Mutating a minibinder against sarcosine oxidase subunit gamma

The target was sarcosine oxidase subunit gamma, from Pseudomonadota.

Target sequence: MPRLAYRSPLSGAAAPLGIVGITGRGVRLIEKPLPAMIELRGDPNDERFINGAAAALGFAPPLIPCTSAAAHGWRALWSRPDGWLLVGPQGESEAKLTALKSALAGIHHVAVDVSHRAVVLELSGDNARRVLAKGCPLDLHPRAFKAGNCARTILTGQPVLIHALSDAPAYDLYIEQGLARALWLWFKEATREYAA

Starting binder sequence: SLKEKREKIYKKIKKLEKILEVLTKIYWKYIDKDFDDEDDKKRFSKFDIYETRAEAIYPYLYVRLKRLEEEEEEEEQ

This is the structural model for those sequences.
Amino acid sequence: MPRLAYRSPLSGAAAPLGIVGITGRGVRLIEKPLPAMIELRGDPNDERFINGAAAALGFAPPLIPCTSAAAHGWRALWSRPDGWLLVGPQGESEAKLTALKSALAGIHHVAVDVSHRAVVLELSGDNARRVLAKGCPLDLHPRAFKAGNCARTILTGQPVLIHALSDAPAYDLYIEQGLARALWLWFKEATREYAA
Amino acid sequence: SLKEKREKIYKKIKKLEKILEVLTKIYWKYIDKDFDDEDDKKRFSKFDIYETRAEAIYPYLYVRLKRLEEEEEEEEQ
């Protein structure tokens, strides 16, 4: 059974929904393989916390709201005043978590591996903002929400973290696993007018 | 005016920051507790939903503020 025996590089990837992407005029939505994901919280005014996080990451977590920073294959997405989503290469979450907990020992913090609690959808194309606008109150105009910006917001009443990848545009959407299939079905309806 | 709209949003952000500060203190009180009690776990789960939704208002206002600031700068040029 050659077809059943083949294991593509993606067959071992944690893409929990396992869904075929949506493609239409100026819109594309795909499920991405799960990256390493860590929830980090701590006092942004505590220099020991910022310095310890920076030592473990190789860069300081961003303090400006709705911004991101990246180095060494990892990125920190500002998600709340005292919190970030850390995103990195698949399979690296345990080592990074250990480094964070070691560097922040004795410092008030939360560091939790959340790699299997969420799915990542990538939405791109000239109509991506129009699709998001049908269910998201965030002003996605490129003057206000540029590549590198991120925000914890609401899409059809459900929490989502949106990360702008490019001004073309393209977005990563971080969605809790239990909510993701319903949002996927919503996207199918929201993109119907762009179907070929 | 753009200045009046910007100032109104700025005031809303300042009010929201005070609310989020309170929610952050509540979060840390829950995290410092050992959750042996199912009632505490249930209360924290409900709190997390409310905190998440309240926190989603911040980027909505912040992004609107940034856009108005850029539009105001363009009018001054």
């Amino acid at each position: 059974m050659p077809r059943l025996a083949y294991r593509s590089p993606l067959s071992g990837a944690a893409a929990p929904l396992g869904i075929v992407g949506i493609t239409g005029r100026g819109v594309r939505l795909i499920e991405k393989p799960l990256p390493a994901m860590i929830e980090l919280r701590g006092d942004p005014n505590d220099e020991r916390f910022i310095n310890g996080a920076a030592a473990a990451l190789g860069f300081a977590p961003p303090l400006i709201p709705c911004t991101s920073a990246a180095a060494h294959g990892w990125r920190a997405l500002w998600s709340r005043p005292d919190g970030w989503l850390l995103v990195g290469p698949q399979g690296e979450s345990e080592a990074k978590l250990t480094a964070l907990k070691s560097a922040l020992a004795g410092i008030h913090h939360v560091a939790v591996d959340v790699s299997h609690r969420a799915v990542v959808l990538e939405l791109s194309g000239d109509n991506a903002r129009r699709v998001l606008a049908k269910g998201c109150p965030l002003d996605l105009h490129p003057r206000a929400f540029k590549a590198g910006n991120c925000a914890r917001t609401i899409l059809t009443g459900q929490p989502v973290l949106i990360h702008a990848l490019s001004d073309a545009p393209a977005y990563d959407l971080y969605i809790e696993q239990g909510l993701a299939r319903a949002l996927w079905l919503w996207f199918k309806e929201a993109t119907r007018e762009y179907a070929a | 005016s753009l200045k009046e709209k910007r100032e109104k949003i700025y005031k809303k952000i300042k009010k929201l920051e005070k609310i989020l500060e309170v929610l952050t203190k509540i979060y840390w009180k829950y995290i410092d507790k050992d959750f042996d009690d199912e009632d505490d776990k249930k209360r924290f789960s409900k709190f997390d939903i409310y905190e998440t939704r309240a926190e989603a208002i911040y980027p909505y206002l912040y992004v609107r503020l940034k856009r108005l600031e850029e539009e105001e700068e363009e009018e001054e040029q």

Every structure and every change in binding described here was predicted by computation, and none was measured.

We began with R67Y, in the binder's second helix. The arginine formed a salt bridge with target D139 and rested against H141 and A144 in the same loop. This mutation was predicted to diminish binding. The tyrosine lay against target R143 instead, and elsewhere binder D32 lost its hydrogen bond to target H108. Perhaps a broad, rigid ring fitted this loop poorly. The starting design remained the running best.

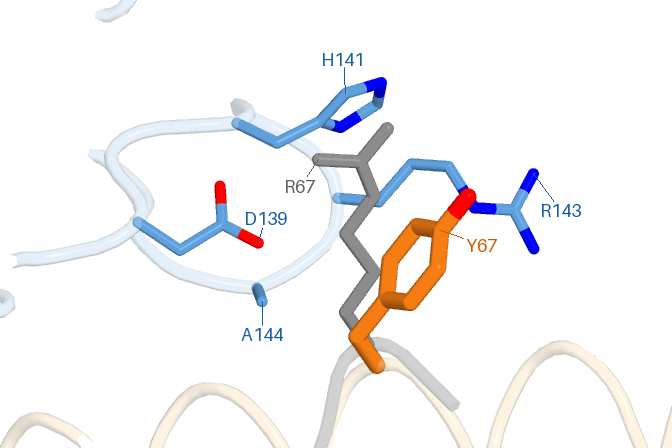
R67Y near target D139, H141, R143 and A144, with the old side chain in gray, the new one in orange and target residues in blue. These views use one predicted model apiece and draw its polar contacts as dashes; the text follows the consensus of the predictions, so the two can differ.

Round two took us to the first helix with Y27T, where the tyrosine lay against target R41 and V110. The change was computed to be unfavorable. Threonine made no lasting contact, and the hydrogen bonds from binder D32 and T52 to target H108 and R152 disappeared. It was probably too short to cover the surface that the ring had covered.

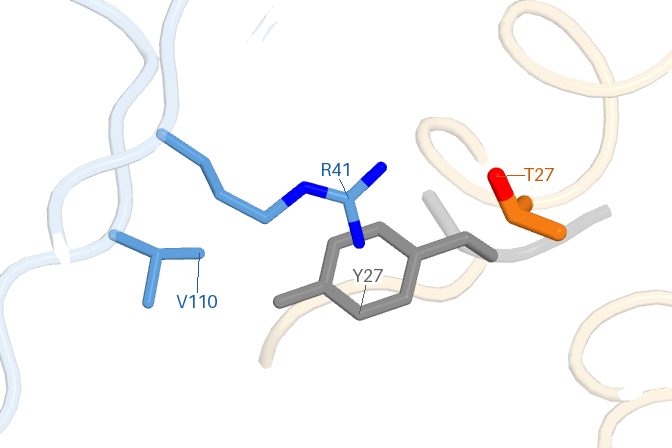
Y27T with target R41 and V110.

Next came E51F, which replaced a second-helix glutamate paired with target R41. It was predicted to impair binding. Phenylalanine only grazed R41. Binder P59 and Y60 gained contacts, while Y27, T52 and V63 lost some. An aromatic ring can stack against arginine, but here that apparently did not make up for losing the opposite charge.

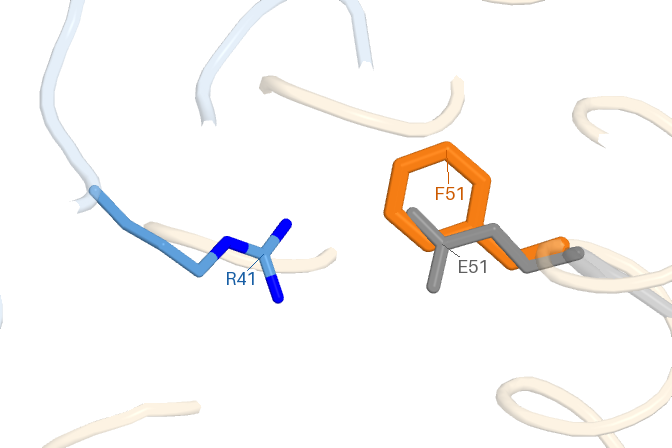
E51F beside target R41, with the old binder superimposed on the new pose.

In round four, T24I altered a first-helix threonine that only brushed target R41 and D82. The mutation was predicted to boost binding. Isoleucine settled against target P81 and D82, and binder P59 picked up a contact with target C66, although binder T52 lost its hydrogen bond to target R152. The larger nonpolar side chain likely filled space beside the proline ring that threonine had left open. T24I was carried forward in the new running best.

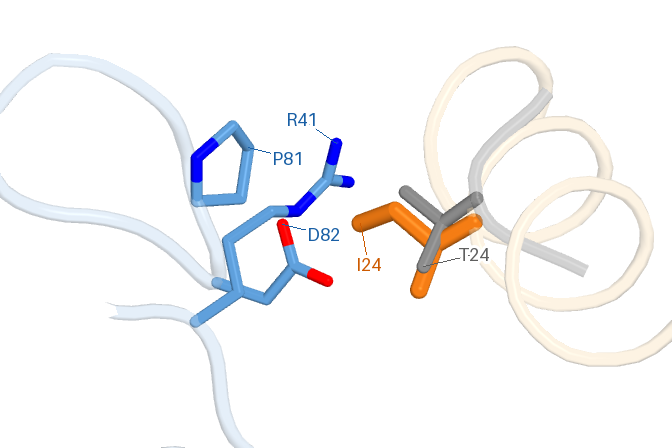
T24I with target R41, P81 and D82.

We then came to P59Q. This proline sat within the second helix, touching target C66 and A151. Replacing it was computed to be favorable. Glutamine kept both contacts, reached target W78 and R152, and hydrogen-bonded to the backbone of target S79 and R152. The hydrogen bond from binder T52 to R152 also returned. A neutral amide can both donate and accept hydrogen bonds, which probably suited these backbone groups, and removing a proline may also have steadied the helix. The running best now carried T24I and P59Q.

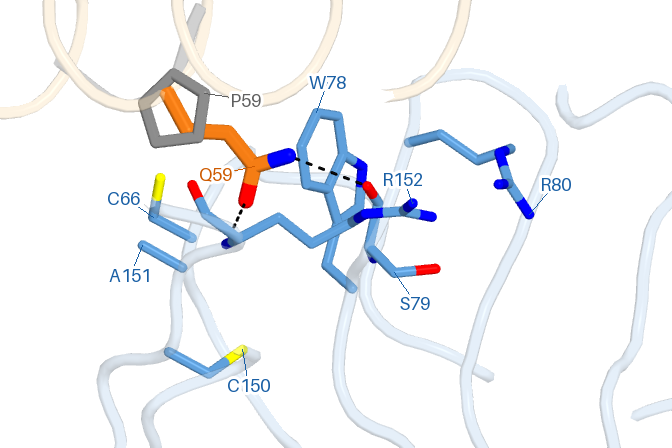
P59Q among target C66, W78, S79, R80, C150, A151 and R152.

Round six tried R67D. The arginine still paired with target D139 and touched H141 and A144, while lying near the similarly positive R143. Aspartate was predicted to diminish binding sharply. No reliable pose emerged, so its contacts could not be read. One plausible explanation was repulsion between the new negative charge and target D139.

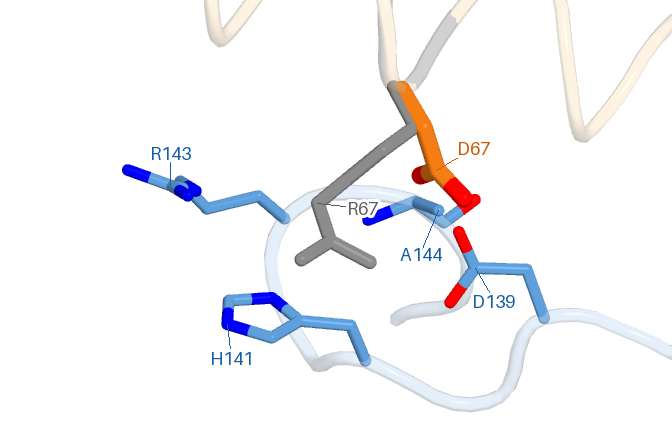
R67D near target D139, H141, R143 and A144, with the variant superimposed on the earlier design's pose.

R67G removed that same side chain altogether, and with it the salt bridge to target D139. Predicted binding was essentially unchanged, and the arginine stayed. Glycine made only glancing contact with target R143 and A144. So the salt bridge appeared dispensable, perhaps because the nearby positive charge of R143 offset its benefit. Tyrosine and aspartate had more likely suffered for what they introduced than for what they removed.

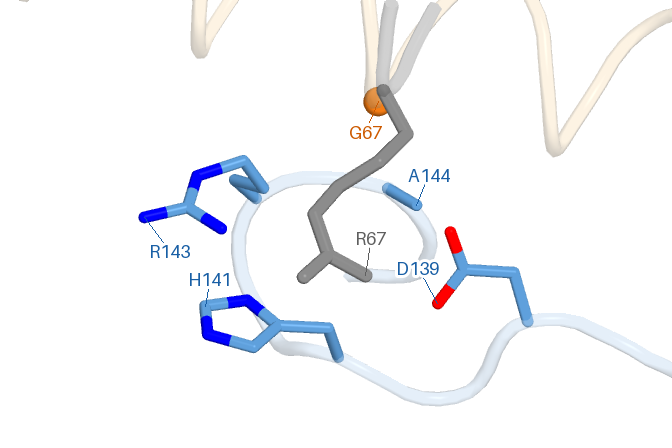
R67G with target D139, H141, R143 and A144.

Round eight was Y60H, at a second-helix tyrosine that leaned on target P137. The swap was computed to be about neutral and was not kept. Histidine still touched P137, added contacts with target L138 and T153, and hydrogen-bonded to T153. These additions brought no clear predicted gain, and the contacts alone did not explain why.

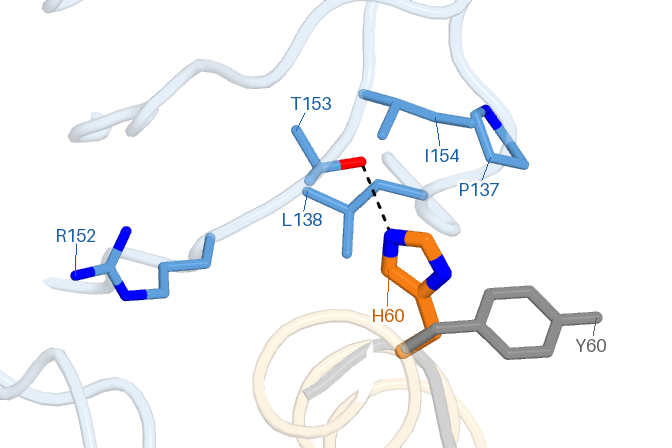
Y60H with target P137, L138, R152, T153 and I154.

Farther along that helix, E70M replaced a glutamate that rested on target R143 and formed a salt bridge with K146. Binding was predicted to stay much the same, so the running best stood. Methionine kept the R143 contact and gave up the charge pair. That pair may have been worth little, as is common for salt bridges exposed to water.

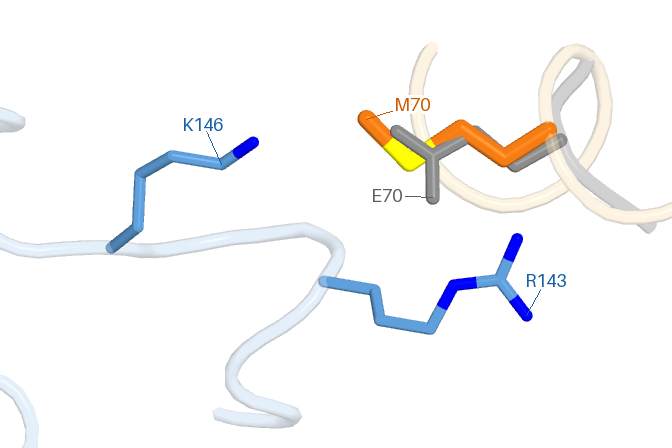
E70M with target R143 and K146.

Round ten returned to the first helix with Y27K, exchanging the ring that covered target R41 and V110 for a lysine. This was predicted to impair binding severely. The lysine put a positive charge near R41. Binder W28 gained a contact with target G42, but binder L20 came away from target P81, and the acidic binder residues E51 and E55 ended up near target D82. As with threonine, the ring's packing was gone, and charge repulsion probably deepened the loss.

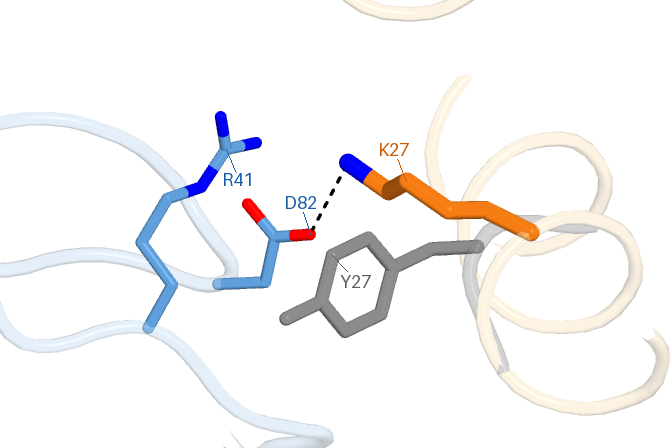
Y27K with target R41 and D82, with the old binder superimposed on the new pose.

With E70P, we were back at the glutamate that touched target R143 and paired with K146. The mutation was computed to be neither favorable nor unfavorable, and was set aside. Proline had no stable contact with the target, and binder E74 also lost its salt bridge to R143. Proline tends to disrupt helices, so this tolerance suggested that the end of the helix contributed little.

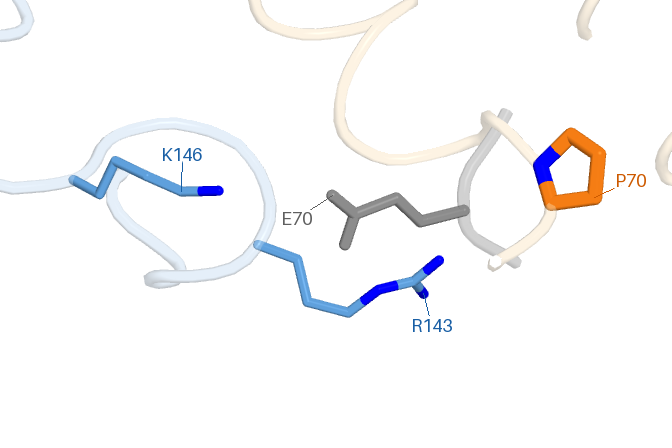
E70P with target R143 and K146.

E70F then put an aromatic ring in place of that glutamate, the neighbor of target R143 and K146. Predicted binding hardly moved, and the glutamate was retained. Like methionine, phenylalanine lay against R143 without the salt bridge. Such different side chains faring alike pointed to a permissive position.

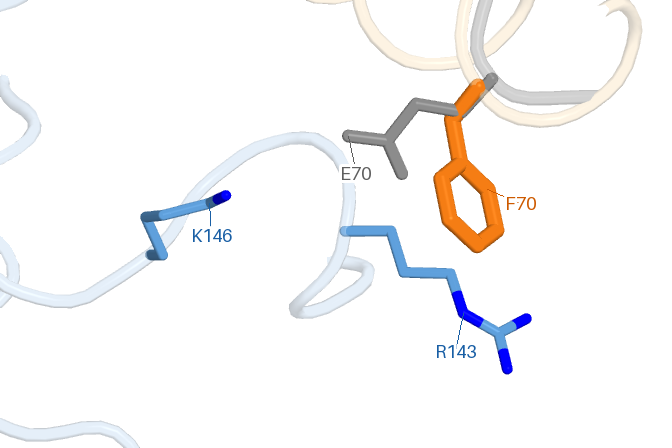
E70F with target R143 and K146.

In round thirteen, Y62F removed the hydroxyl from a second-helix tyrosine that sat against target P65 and C66. The change was computed to make little difference and was not adopted. Phenylalanine preserved both contacts, which suggested that the ring supplied the packing without help from the hydroxyl.

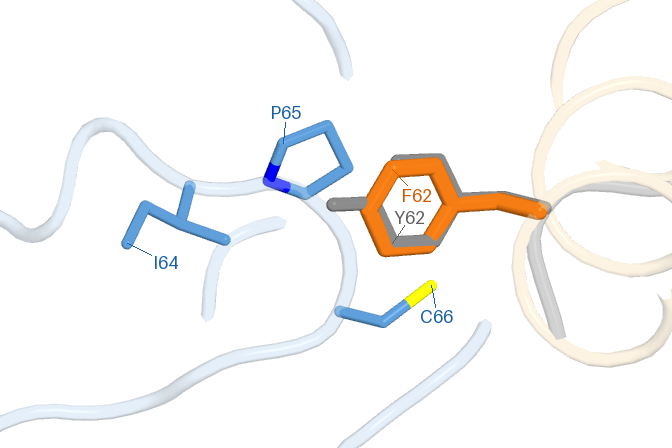
Y62F with target I64, P65 and C66.

Next, R67N revisited the arginine that paired with target D139 and touched H141 and A144. It was predicted to leave binding about where it was, so the running best held. Asparagine hydrogen-bonded to target D139 and R143, its backbone also bonded to R143, and it stayed against A144. Binder E71 gained a contact with R143, while binder V63 lost one with A144. Taken with glycine, this suggested that small, uncharged residues were accommodated here with or without hydrogen bonds.

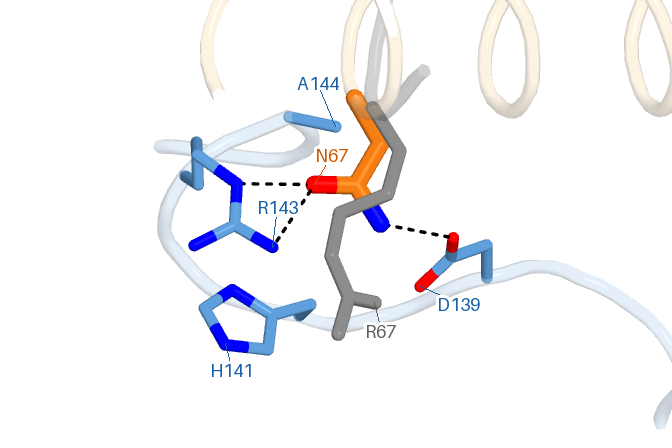
R67N with target D139, H141, R143 and A144.

Y58F trimmed the hydroxyl from another second-helix tyrosine, this one lying against target P65 and W78. The computed effect was roughly neutral, and the tyrosine stayed. Phenylalanine touched the same residues, so here too the ring seemed sufficient for a largely nonpolar patch.

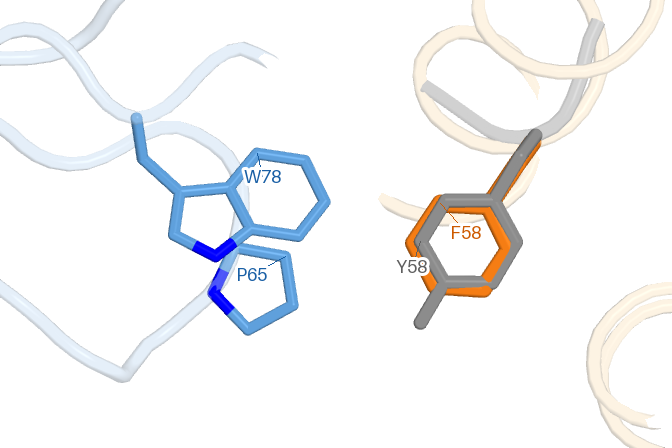
Y58F with target P65 and W78.

Round sixteen tested Q59D. The glutamine touched target C66, W78, A151 and R152 and hydrogen-bonded to the backbone of S79 and R152. Aspartate was computed to be strongly unfavorable. The complex had no dependable pose, leaving the reason uncertain. Aspartate is shorter and its charged side chain cannot donate hydrogen bonds, so it may have pushed an unsatisfied charge into a site that had accepted the uncharged proline and glutamine.

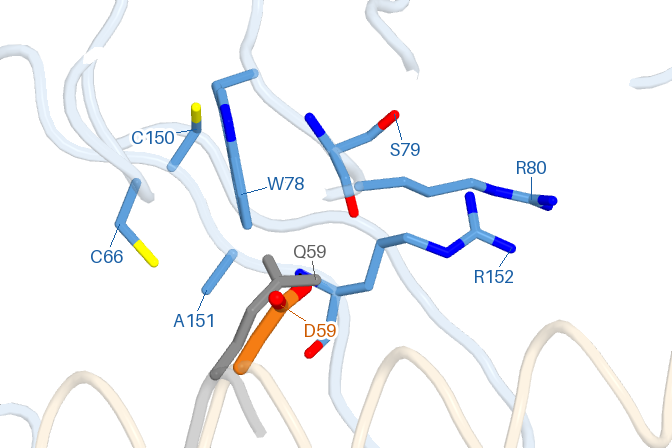
Q59D among target C66, W78, S79, R80, C150, A151 and R152.

The best design overall was therefore the one from round five, carrying T24I and P59Q. Together they were predicted to improve binding greatly over the start, and the interface was modelled with confidence.

Final binder sequence: SLKEKREKIYKKIKKLEKILEVLIKIYWKYIDKDFDDEDDKKRFSKFDIYETRAEAIYQYLYVRLKRLEEEEEEEEQ

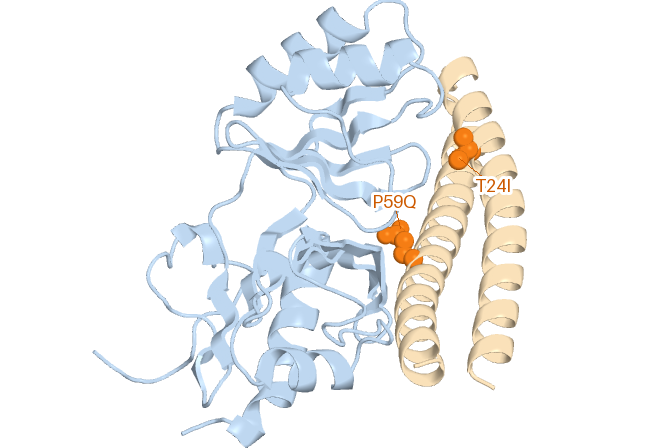
The final complex, with the target in pale blue, the binder in pale orange and the side chains that differ from the start as orange spheres.

So what did this target want? On the binder's first helix, the predictions favored a nonpolar side chain such as isoleucine at 24, against target P81, and the tyrosine at 27, over target R41 and V110. On the second, they favored glutamate at 51, paired with target R41, and glutamine at 59, reaching the backbone of target S79 and R152. Binder W28 and E55 also made extensive contacts but were never mutated, so their importance remained untested.

Either tyrosine or phenylalanine served at binder positions 58 and 62, and histidine could stand in at 60. Position 70 accepted everything tried, and 67 accepted arginine, glycine or asparagine. The predictions argued against a short or positive side chain at 27, phenylalanine at 51, aspartate at 59, and tyrosine or aspartate at 67. The steepest predicted losses all came from introducing a new charge, either beside a like charge on the target or in the closely packed site around binder position 59.